# Minibinder design against a putative clostridial signaling protein

The target is a putative signaling protein from unclassified Clostridia, possibly a single domain of it. Every structure and outcome here is computed rather than measured.

Target sequence: MGLLSNLERGLENYIEGIFKNRAKASKKKRSPKKESDFQIPKLVVIAGPHRGETFFLKEGETFIGRIEGAPQEHYIILKDNSVSRRHAKVQFSGGKVSIHDLGSTNGVYINGHRIKSKILEPKDIISLGRTVLIFEVE

Starting design: SEREEFYRSFRELVAGMTNEEAVLFVNGVQRVRREDPGLSYRDWNEAFAEIAANQEAFREELRREYGRQ

In silico complex, binder last:
Amino acid sequence: MGLLSNLERGLENYIEGIFKNRAKASKKKRSPKKESDFQIPKLVVIAGPHRGETFFLKEGETFIGRIEGAPQEHYIILKDNSVSRRHAKVQFSGGKVSIHDLGSTNGVYINGHRIKSKILEPKDIISLGRTVLIFEVE
Amino acid sequence: SEREEFYRSFRELVAGMTNEEAVLFVNGVQRVRREDPGLSYRDWNEAFAEIAANQEAFREELRREYGRQ
């Protein structure tokens, strides 16, 4: 937990140095338009032990963590010591996908913000410990 | 669009990194997004272009910061 914040501080300073050489203009963007409601949601792992894996989401609940639970539940098992045993839950219903932190040690981060729950938007970048996923819709 | 370019550039940079470098890079990007939410996709694309143009120096800085723990 504290180790990651130390590493992030160094990188933050480097990235901020790049921005200090630019004139800034703050513009608010409107939310993206929705696409088709006939699309298949997935989570693509881009960093961490499962890098390259893709998990297509099924209707209902999918639990994400280091261990599986009841046989009737859907699971994404991440063999990553920085991921809690039961880290998060994803709910796919009514064409919407939401993610919920189940009291994880390292938290659920979406686009840099720690959340308790959020309705996912296509291309959201999700961090669960050292595992990083992108939410995509096909 | 600038948003599409952001995701393409982000994924290209990550793809060229080791797992350890990728974790550090992504966590750093996420922290900066949280602490400076006014940065536009254009701002990020300019930063990513500069990082891409200086990848060896950038990755060495990531490794140096990692080793300072």
């Amino acid at each position: 937990m504290g180790l990651l914040s130390n590493l992030e501080r160094g990188l933050e300073n480097y990235i901020e140095g790049i921005f200090k050489n630019r004139a800034k203009a703050s513009k608010k963007k409107r939310s993206p338009k929705k696409e088709s409601d006939f699309q298949i949601p997935k989570l693509v792992v881009i960093a961490g032990p499962h890098r390259g894996e893709t998990f297509f989401l099924k209707e209902g609940e999918t639990f994400i963590g280091r261990i599986e639970g009841a046989p009737q539940e859907h699971y994404i098992i991440l063999k990553d010591n920085s991921v809690s045993r039961r880290h998060a839950k994803v709910q796919f219903s009514g064409g919407k996908v939401s993610i919920h932190d189940l009291g994880s040690t390292n938290g659920v981060y979406i686009n840099g913000h720690r959340i308790k729950s959020k309705i996912l938007e296509p291309k959201d970048i999700i961090s669960l410990g050292r595992t990083v996923l992108i939410f995509e819709v096909e | 669009s600038e948003r599409e370019e952001f995701y393409r550039s982000f994924r290209e940079l990550v793809a060229g990194m080791t797992n350890e470098e990728a974790v550090l890079f992504v966590n750093g990007v996420q922290r900066v997004r949280r602490e400076d939410p006014g940065l536009s996709y254009r701002d990020w694309n300019e930063a990513f272009a500069e990082i891409a143009a200086n990848q060896e120096a950038f990755r060495e800085e990531l490794r140096r910061e990692y080793g300072r723990q």

The starting minibinder has four helices. Helix 1 lies against the target's strands, covering Ile46, Ile125 and Ile134. Helices 3 and 4 meet a hydrophobic helical face of the target, including Leu11, Tyr14, Ile15 and Phe19. Helix 2 spans both regions and reaches the target loops around Gly48, Asn111 and Arg130. All mutations are in the binder, and each round starts from the incumbent, the best design so far.

## Round 1

With N19E and D36N, the predicted association with the target deteriorates. The binder's Asn19, in helix 2, hydrogen-bonds to target Arg51 and the Gly48 backbone, while its loop residue Asp36 has no steady partner. The variant cannot be placed reliably, so its contacts are unknown.

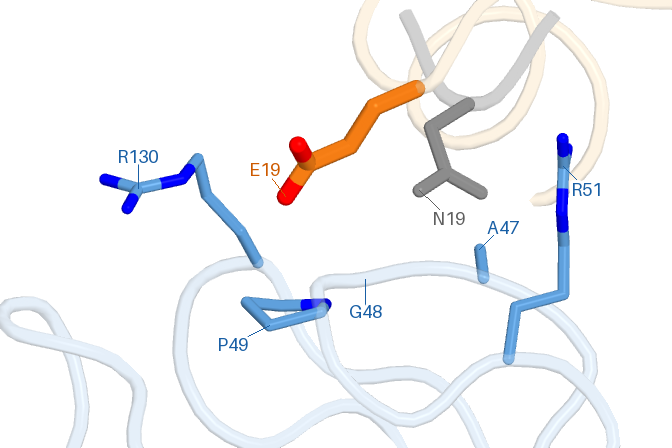
N19E, with the old side chain gray, the new one orange, and target residues including Gly48, Arg51 and Arg130 blue. Only one of the repeated predictions is pictured each time, with dashes for its possible hydrogen bonds; the description keeps to bonds found in a majority of the models.

## Round 2

For the binder carrying A15E, N19E, Q30M and E50L, modelled association is disfavored relative to the incumbent. Besides altering Asn19 and the peripheral Ala15, the binder gives up Gln30, which hydrogen-bonds to target Gly112, and Glu50, which pairs with target Arg22. Methionine and leucine cannot replace those polar links, but no dependable pose shows whether that matters.

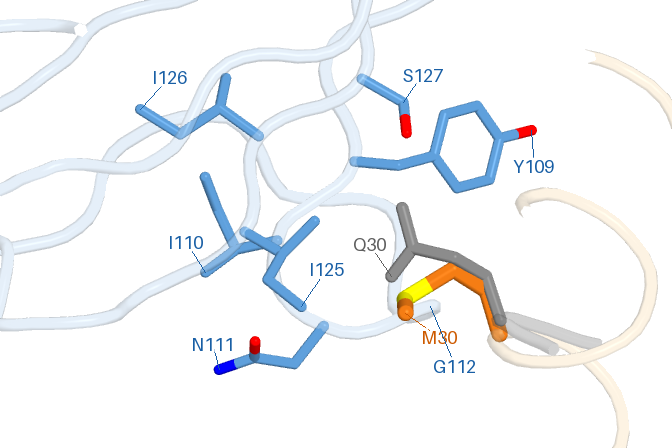
Q30M near target Asn111, Gly112 and Ile125.

## Round 3

Note: N19E, E20D and E65L together are expected to weaken the complex. Binder Glu20, next to the hydrogen-bonding Asn19, grazes target Arg130, and binder Glu65 in helix 4 rests against target Gly10. The variant's placement is uncertain, and the three effects cannot be separated.

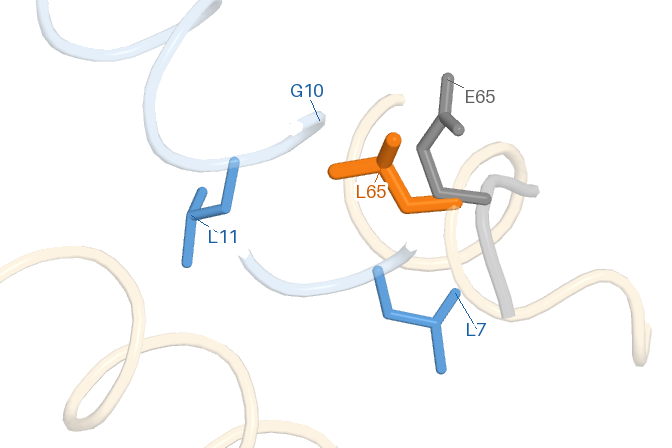
E65L beside target Leu7, Gly10 and Leu11.

## Round 4

With R3M, R33Y, E46Y and L62K, computed association worsens. Binder Arg3 and Arg33 originally touch target Lys123 and Asn111, respectively. No clear pose emerges, but there are two plausible costs: binder position 46 loses its salt bridge to target Arg22, and position 62 brings a charge toward the target's hydrophobic Leu11.

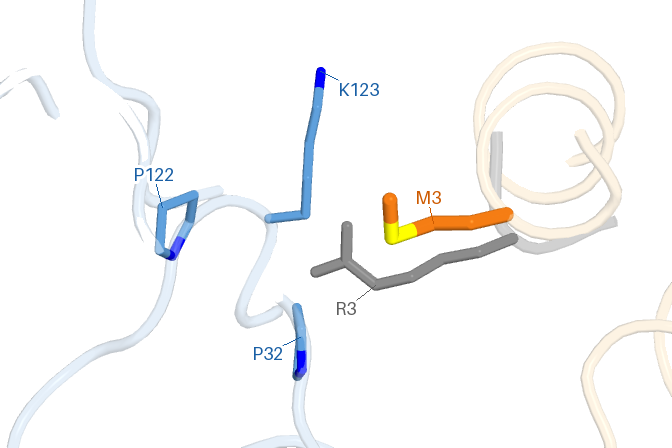
R3M laid onto the incumbent's pose, near target Pro122 and Lys123.

## Round 5

For the binder carrying Y7S, F10K, A15L and N27D, predicted association falls below the incumbent's. Binder Tyr7 and Phe10 cover target Ile125, a job that a small serine and a charged lysine probably do poorly. The binder's Asp27 could also repel target Glu8. Both ideas are inferences, since the variant's position is unresolved.

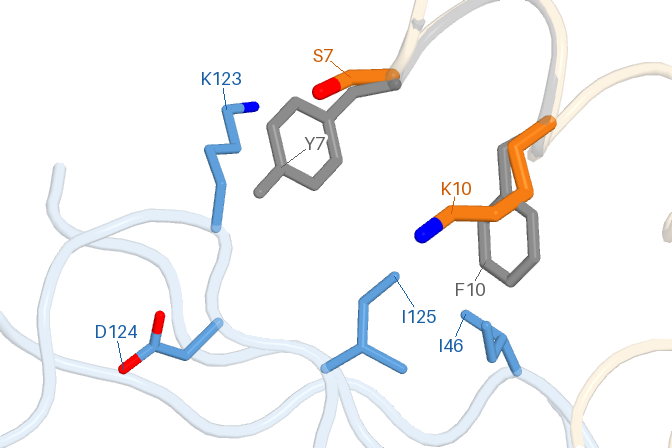
Y7S and F10K laid onto the incumbent's pose, by target Ile46, Lys123 and Ile125.

## Round 6

Note: N19E with D43E is expected to weaken the complex. Binder Asp43, in helix 3, leans against target Phe19, and glutamate keeps its charge while adding length. No trustworthy pose results. Four losing variants now share N19E, which casts suspicion on it without testing it alone. The starting design is still the incumbent.

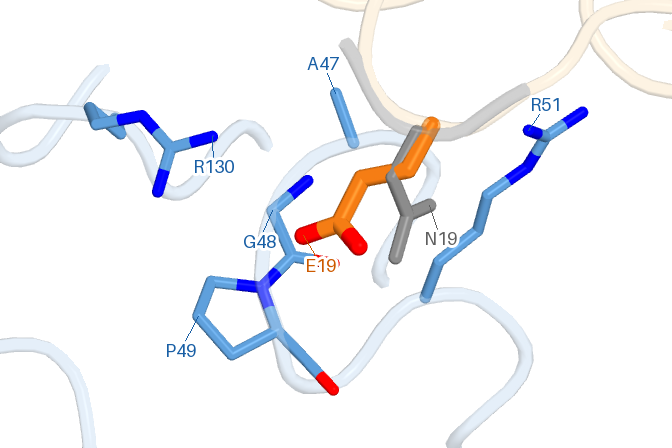
N19E amid target Gly48, Pro49, Arg51 and Arg130.

## Round 7

With R3E, N27H, D36N and D43E, predicted association improves, and all four carry forward. Binder position 27 trades contact with target Glu8 for a histidine hydrogen bond to the target's Gly129 backbone. Binder Glu3 loses the arginine's contacts, Asn36 brushes target Glu16, and binder Glu43 stays against target Phe19. The new hydrogen bond may contribute, though the gain belongs to the set.

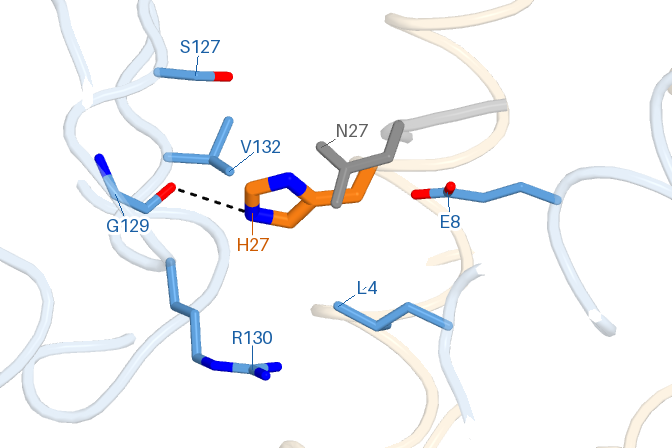
N27H with target Glu8, Ser127 and Gly129.

## Round 8

For the binder carrying Y7Q and R34K, modelled association is less favorable than the incumbent's. Binder Tyr7 lies across target Lys123 and Ile125, and binder Arg34 touches target Gly112. Glutamine offers no aromatic face, so lost packing is a reasonable guess, although the variant's pose is uncertain.

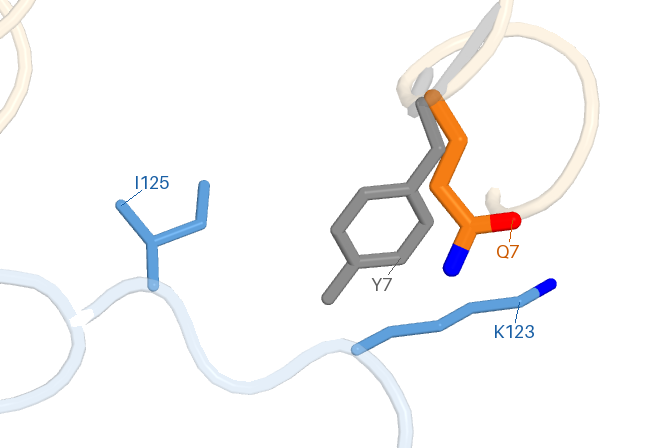
Y7Q laid onto the incumbent's pose, beside target Lys123 and Ile125.

## Round 9

Note: F6I, R11K, A22Q and P37V are expected to weaken the complex greatly. Of the replaced binder residues, only Arg11 is firmly engaged, touching target Ile134 and pairing with Glu136. Binder Ala22 just reaches the target, and Phe6 and Pro37 have no steady contact. Without a reliable pose, the contacts leave so large a loss unexplained.

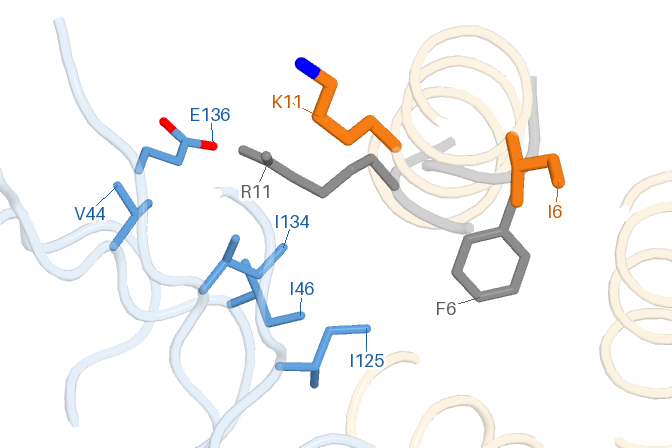
R11K and F6I laid onto the incumbent's pose, near target Ile134 and Glu136.

## Round 10

With N19Q, E46L, E50R and I51Y, computed association deteriorates sharply. In helix 3, the binder loses the acid paired with target Arg22, gains a positive charge near target Ile18, and adds bulk near target Tyr14. Its Gln19 also lengthens the amide that bonded to target Gly48. Charge mismatch or crowding could contribute, but the new arrangement is undetermined.

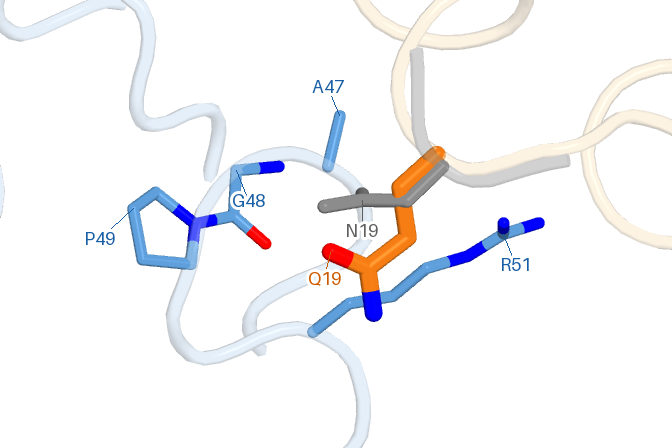
N19Q laid onto the incumbent's pose, by target Gly48 and Arg51.

## Round 11

For the binder carrying V14N, M17Q, H27M and E50L, predicted association is strongly disfavored relative to the incumbent. Binder Val14 and Met17 hold target Arg51 through their backbones, so polar replacements might act indirectly by unsettling the local fold. Binder Met27 cannot reproduce histidine's bond to target Gly129, and position 50 borders target Ile18. No convincing pose is found.

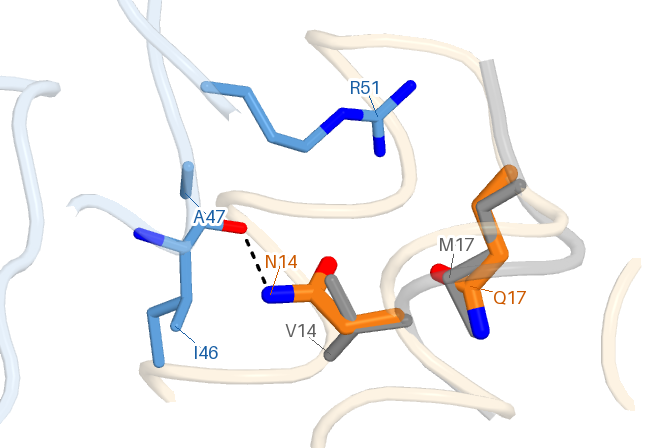
V14N and M17Q near target Ile46, Ala47 and Arg51.

## Round 12

Note: V26A, V32I and R68A are expected to leave the complex about as stable as before. Binder Ala26 still reaches target Val132. The binder's longer Ile32 keeps target Glu12 and Ile15 and adds Leu11, while position 68 stays disengaged. Small gains and losses may cancel, and the incumbent stays.

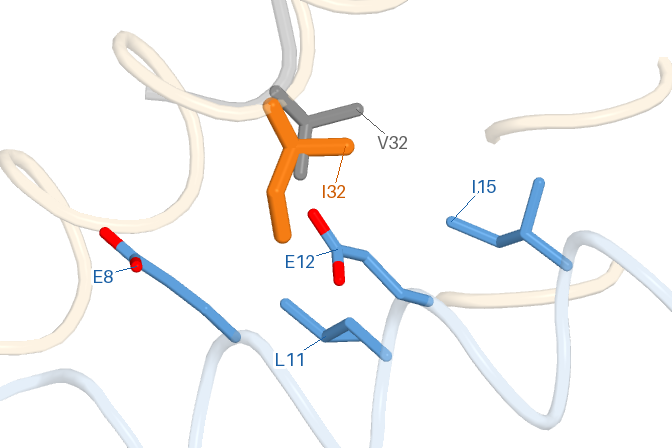
V32I against target Leu11, Glu12 and Ile15.

## Round 13

With F10L, T18D and A57E, modelled association improves, giving a new incumbent. Binder Phe10 covered target Ile46 and Ile125, whereas leucine only skims Ile125. Binder Asp18 grazes target Arg51 as threonine did, and position 57 remains off the interface. These contacts do not explain the gain, though an acid near that arginine may help.

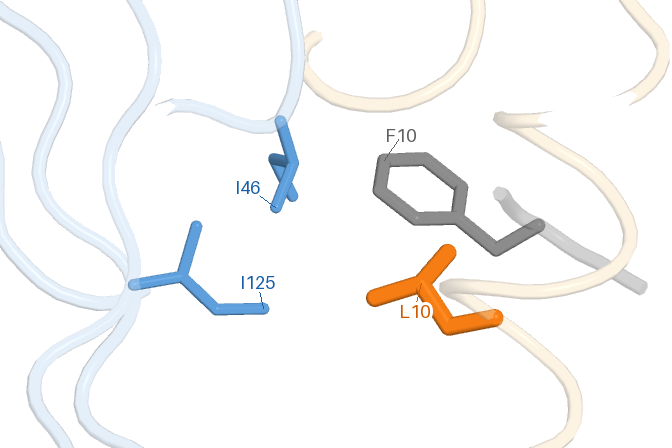
F10L beside target Ile46 and Ile125.

## Round 14

For the binder carrying V26A and E65L, computed association is far less favorable than the incumbent's. Binder Ala26 retains target Val132, while position 65 shifts from target Leu7 to Gly10. Some packing appears elsewhere, but binder Asn19 loses its hold on target Gly48, and binder Val23 leaves target Ala47. This suggests that the start of helix 2 sits differently, with neither mutation isolated as the cause.

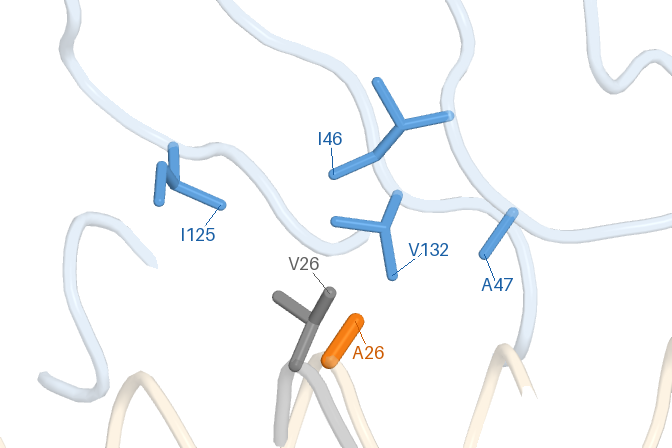
V26A near target Ala47, Ile125 and Val132.

## Round 15

Note: Y7R, A22T, H27N and E46M are expected to weaken the complex severely. The binder loses its aromatic cover for target Ile125, the histidine now bonded to target Ser127, and the acid paired with target Arg22. It also gains a branched side chain near target Ala47. Any of these could hurt, and the variant cannot be positioned with confidence.

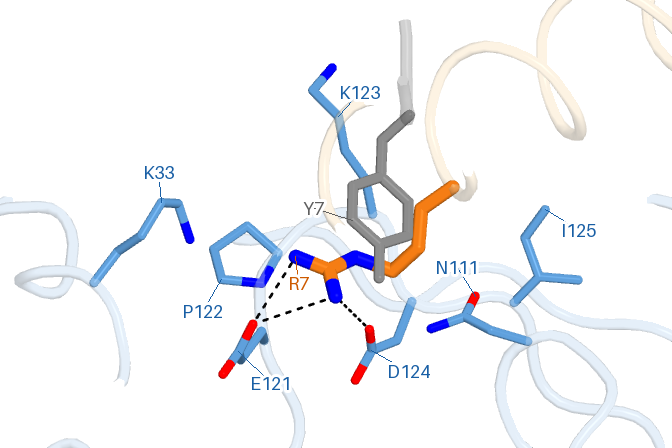
Y7R by target Lys123, Asp124 and Ile125.

## Round 16

With Y7F, A15M and L24Y, predicted association deteriorates markedly. Binder Phe7 keeps the tyrosine's packing with target Lys123 and Ile125, and binder Met15 loses a faint touch on target Arg51. Binder Tyr24 reaches target Leu4 as well as Leu7. The missing hydroxyl or added bulk might matter, but the contacts do not account for the drop.

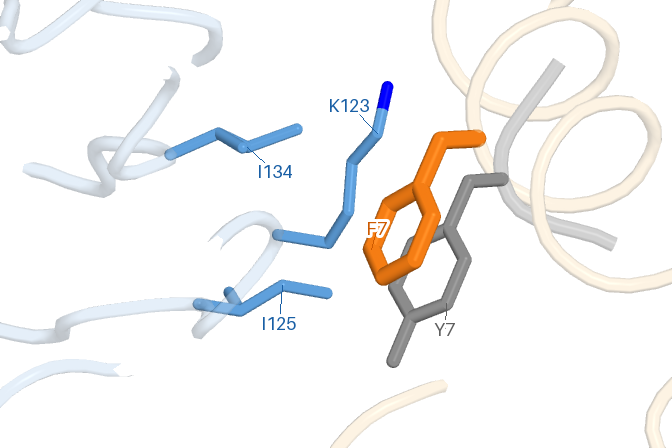
Y7F with target Lys123, Ile125 and Ile134.

## Round 17

For the binder carrying V14A and E65L, modelled association is favored over the incumbent, and both mutations are kept. Binder Ala14 preserves the backbone bond to target Arg51. Position 65 leaves target Leu7 for Gly10 and Leu11, a nonpolar patch that should suit leucine. Binder Arg11 gains target Ile46, while binder Leu24 and Arg31 lose some packing. E65L also appeared in two losing variants, so its companions evidently matter.

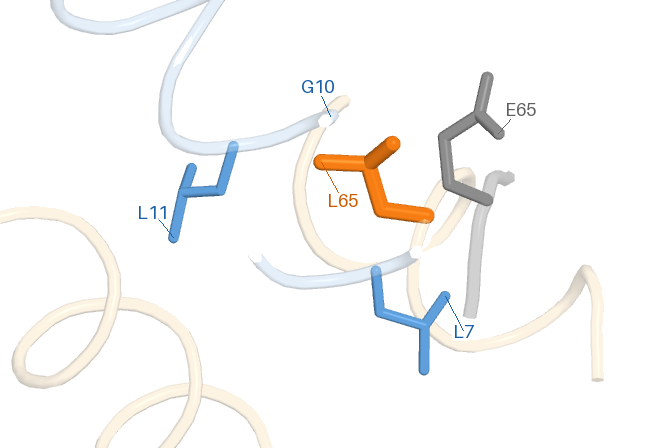
E65L alongside target Leu7, Gly10 and Leu11.

## Round 18

Note: N19E, E20D, L24A and R31Y are expected to strengthen the complex, and all are retained. Binder Glu19 and Asp20 both form salt bridges with target Arg130, although the hydrogen bond to target Gly48 disappears. Binder Ala24 grazes target Leu7, and binder Tyr31 lies against target Glu8 and Glu12 without arginine's salt bridges. Hydrogen bonds to target Ser127 and Asn111 also lapse.

The new charge pairs plausibly offset these losses. However, N19E and E20D were both in the losing variant of round 3, so any benefit seems to depend on the surrounding sequence.

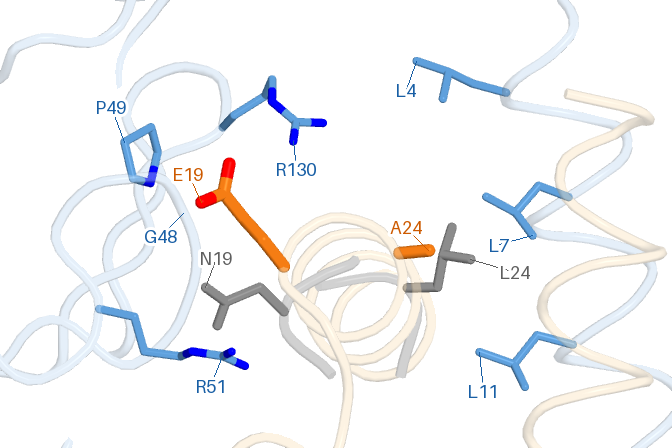
N19E and L24A with target Leu7, Gly48, Pro49 and Arg130.

## Round 19

With A24D and L39I, predicted association improves, and the variant becomes the incumbent. Binder Asp24 exchanges a glancing contact with target Leu7 for a salt bridge to Arg130, while binder Ile39 keeps leucine's place against target Phe19. Binder Glu19 releases that arginine as Asp20 adds a backbone bond to it. The hydrogen bonds to target Ser127 and Asn111 return, though binder Val26 leaves target Val132. Better polar pairing along helix 2 is a likely explanation, but neither mutation is tested alone.

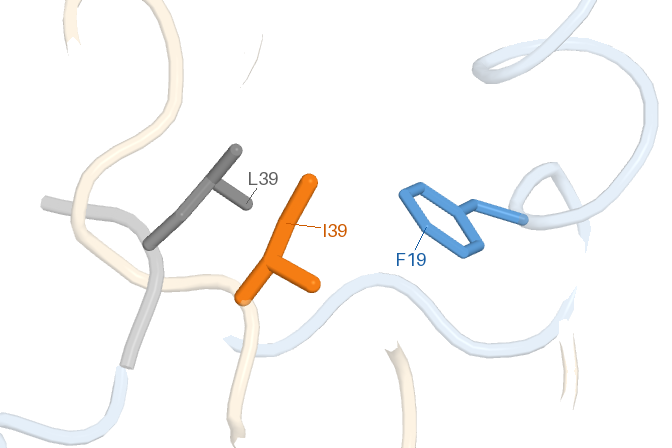
L39I next to target Phe19.

## The resulting design

The best design overall comes from round 19: SEEEEFYRSLRELAAGMDEDEAVDFVHGVQYVRRENPGISYREWNEAFAEIAANQEEFREELRRLYGRQ

It carries R3E, F10L, V14A, T18D, N19E, E20D, L24D, N27H, R31Y, D36N, L39I, D43E and E65L. Its interface is confidently modelled, and its predicted binding is far better than that of the starting design.

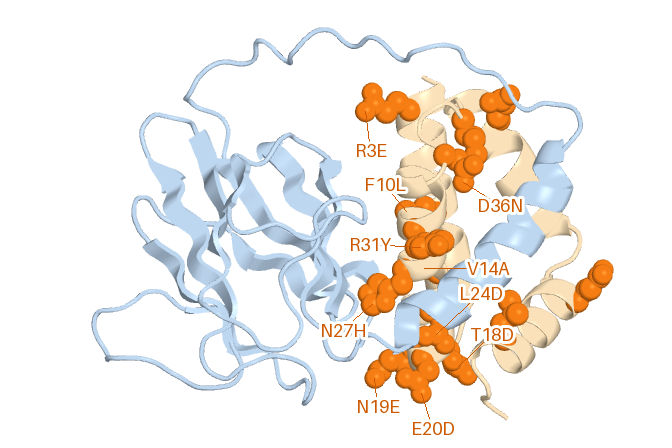
The whole final complex, with the target pale blue, the binder pale orange, and side chains that differ from the start as orange spheres.

## What this target wants

The predictions favor acidic side chains early in binder helix 2, with Asp20 and Asp24 engaging target Arg130. Further along, they favor hydrogen-bonding groups: binder His27, Gln30 and Arg34 meet target Ser127, Asn111 and Gly112, respectively.

Over the target's strands, the favored designs keep binder Tyr7 against target Lys123 and Ile125, and binder Arg11 paired with target Glu136. The binder backbone at positions 14 and 17 holds target Arg51, and alanine suffices at 14.

The target's helical face, from Leu7 to Phe19, is predicted to prefer nonpolar cover, supplied by binder Val32, Ile39, Trp44, Ala47, Phe58, Leu65 and Tyr66. At its edge, binder Glu46 pairs with target Arg22.

Because the mutations came in groups, the cautions are tentative. The predictions argue against replacing binder Tyr7, removing the acid at 46, or placing lysine at the nonpolar positions 10 and 62. They favor binder Glu19 and Leu65 only in certain combinations, so neither should be transferred on its own merits.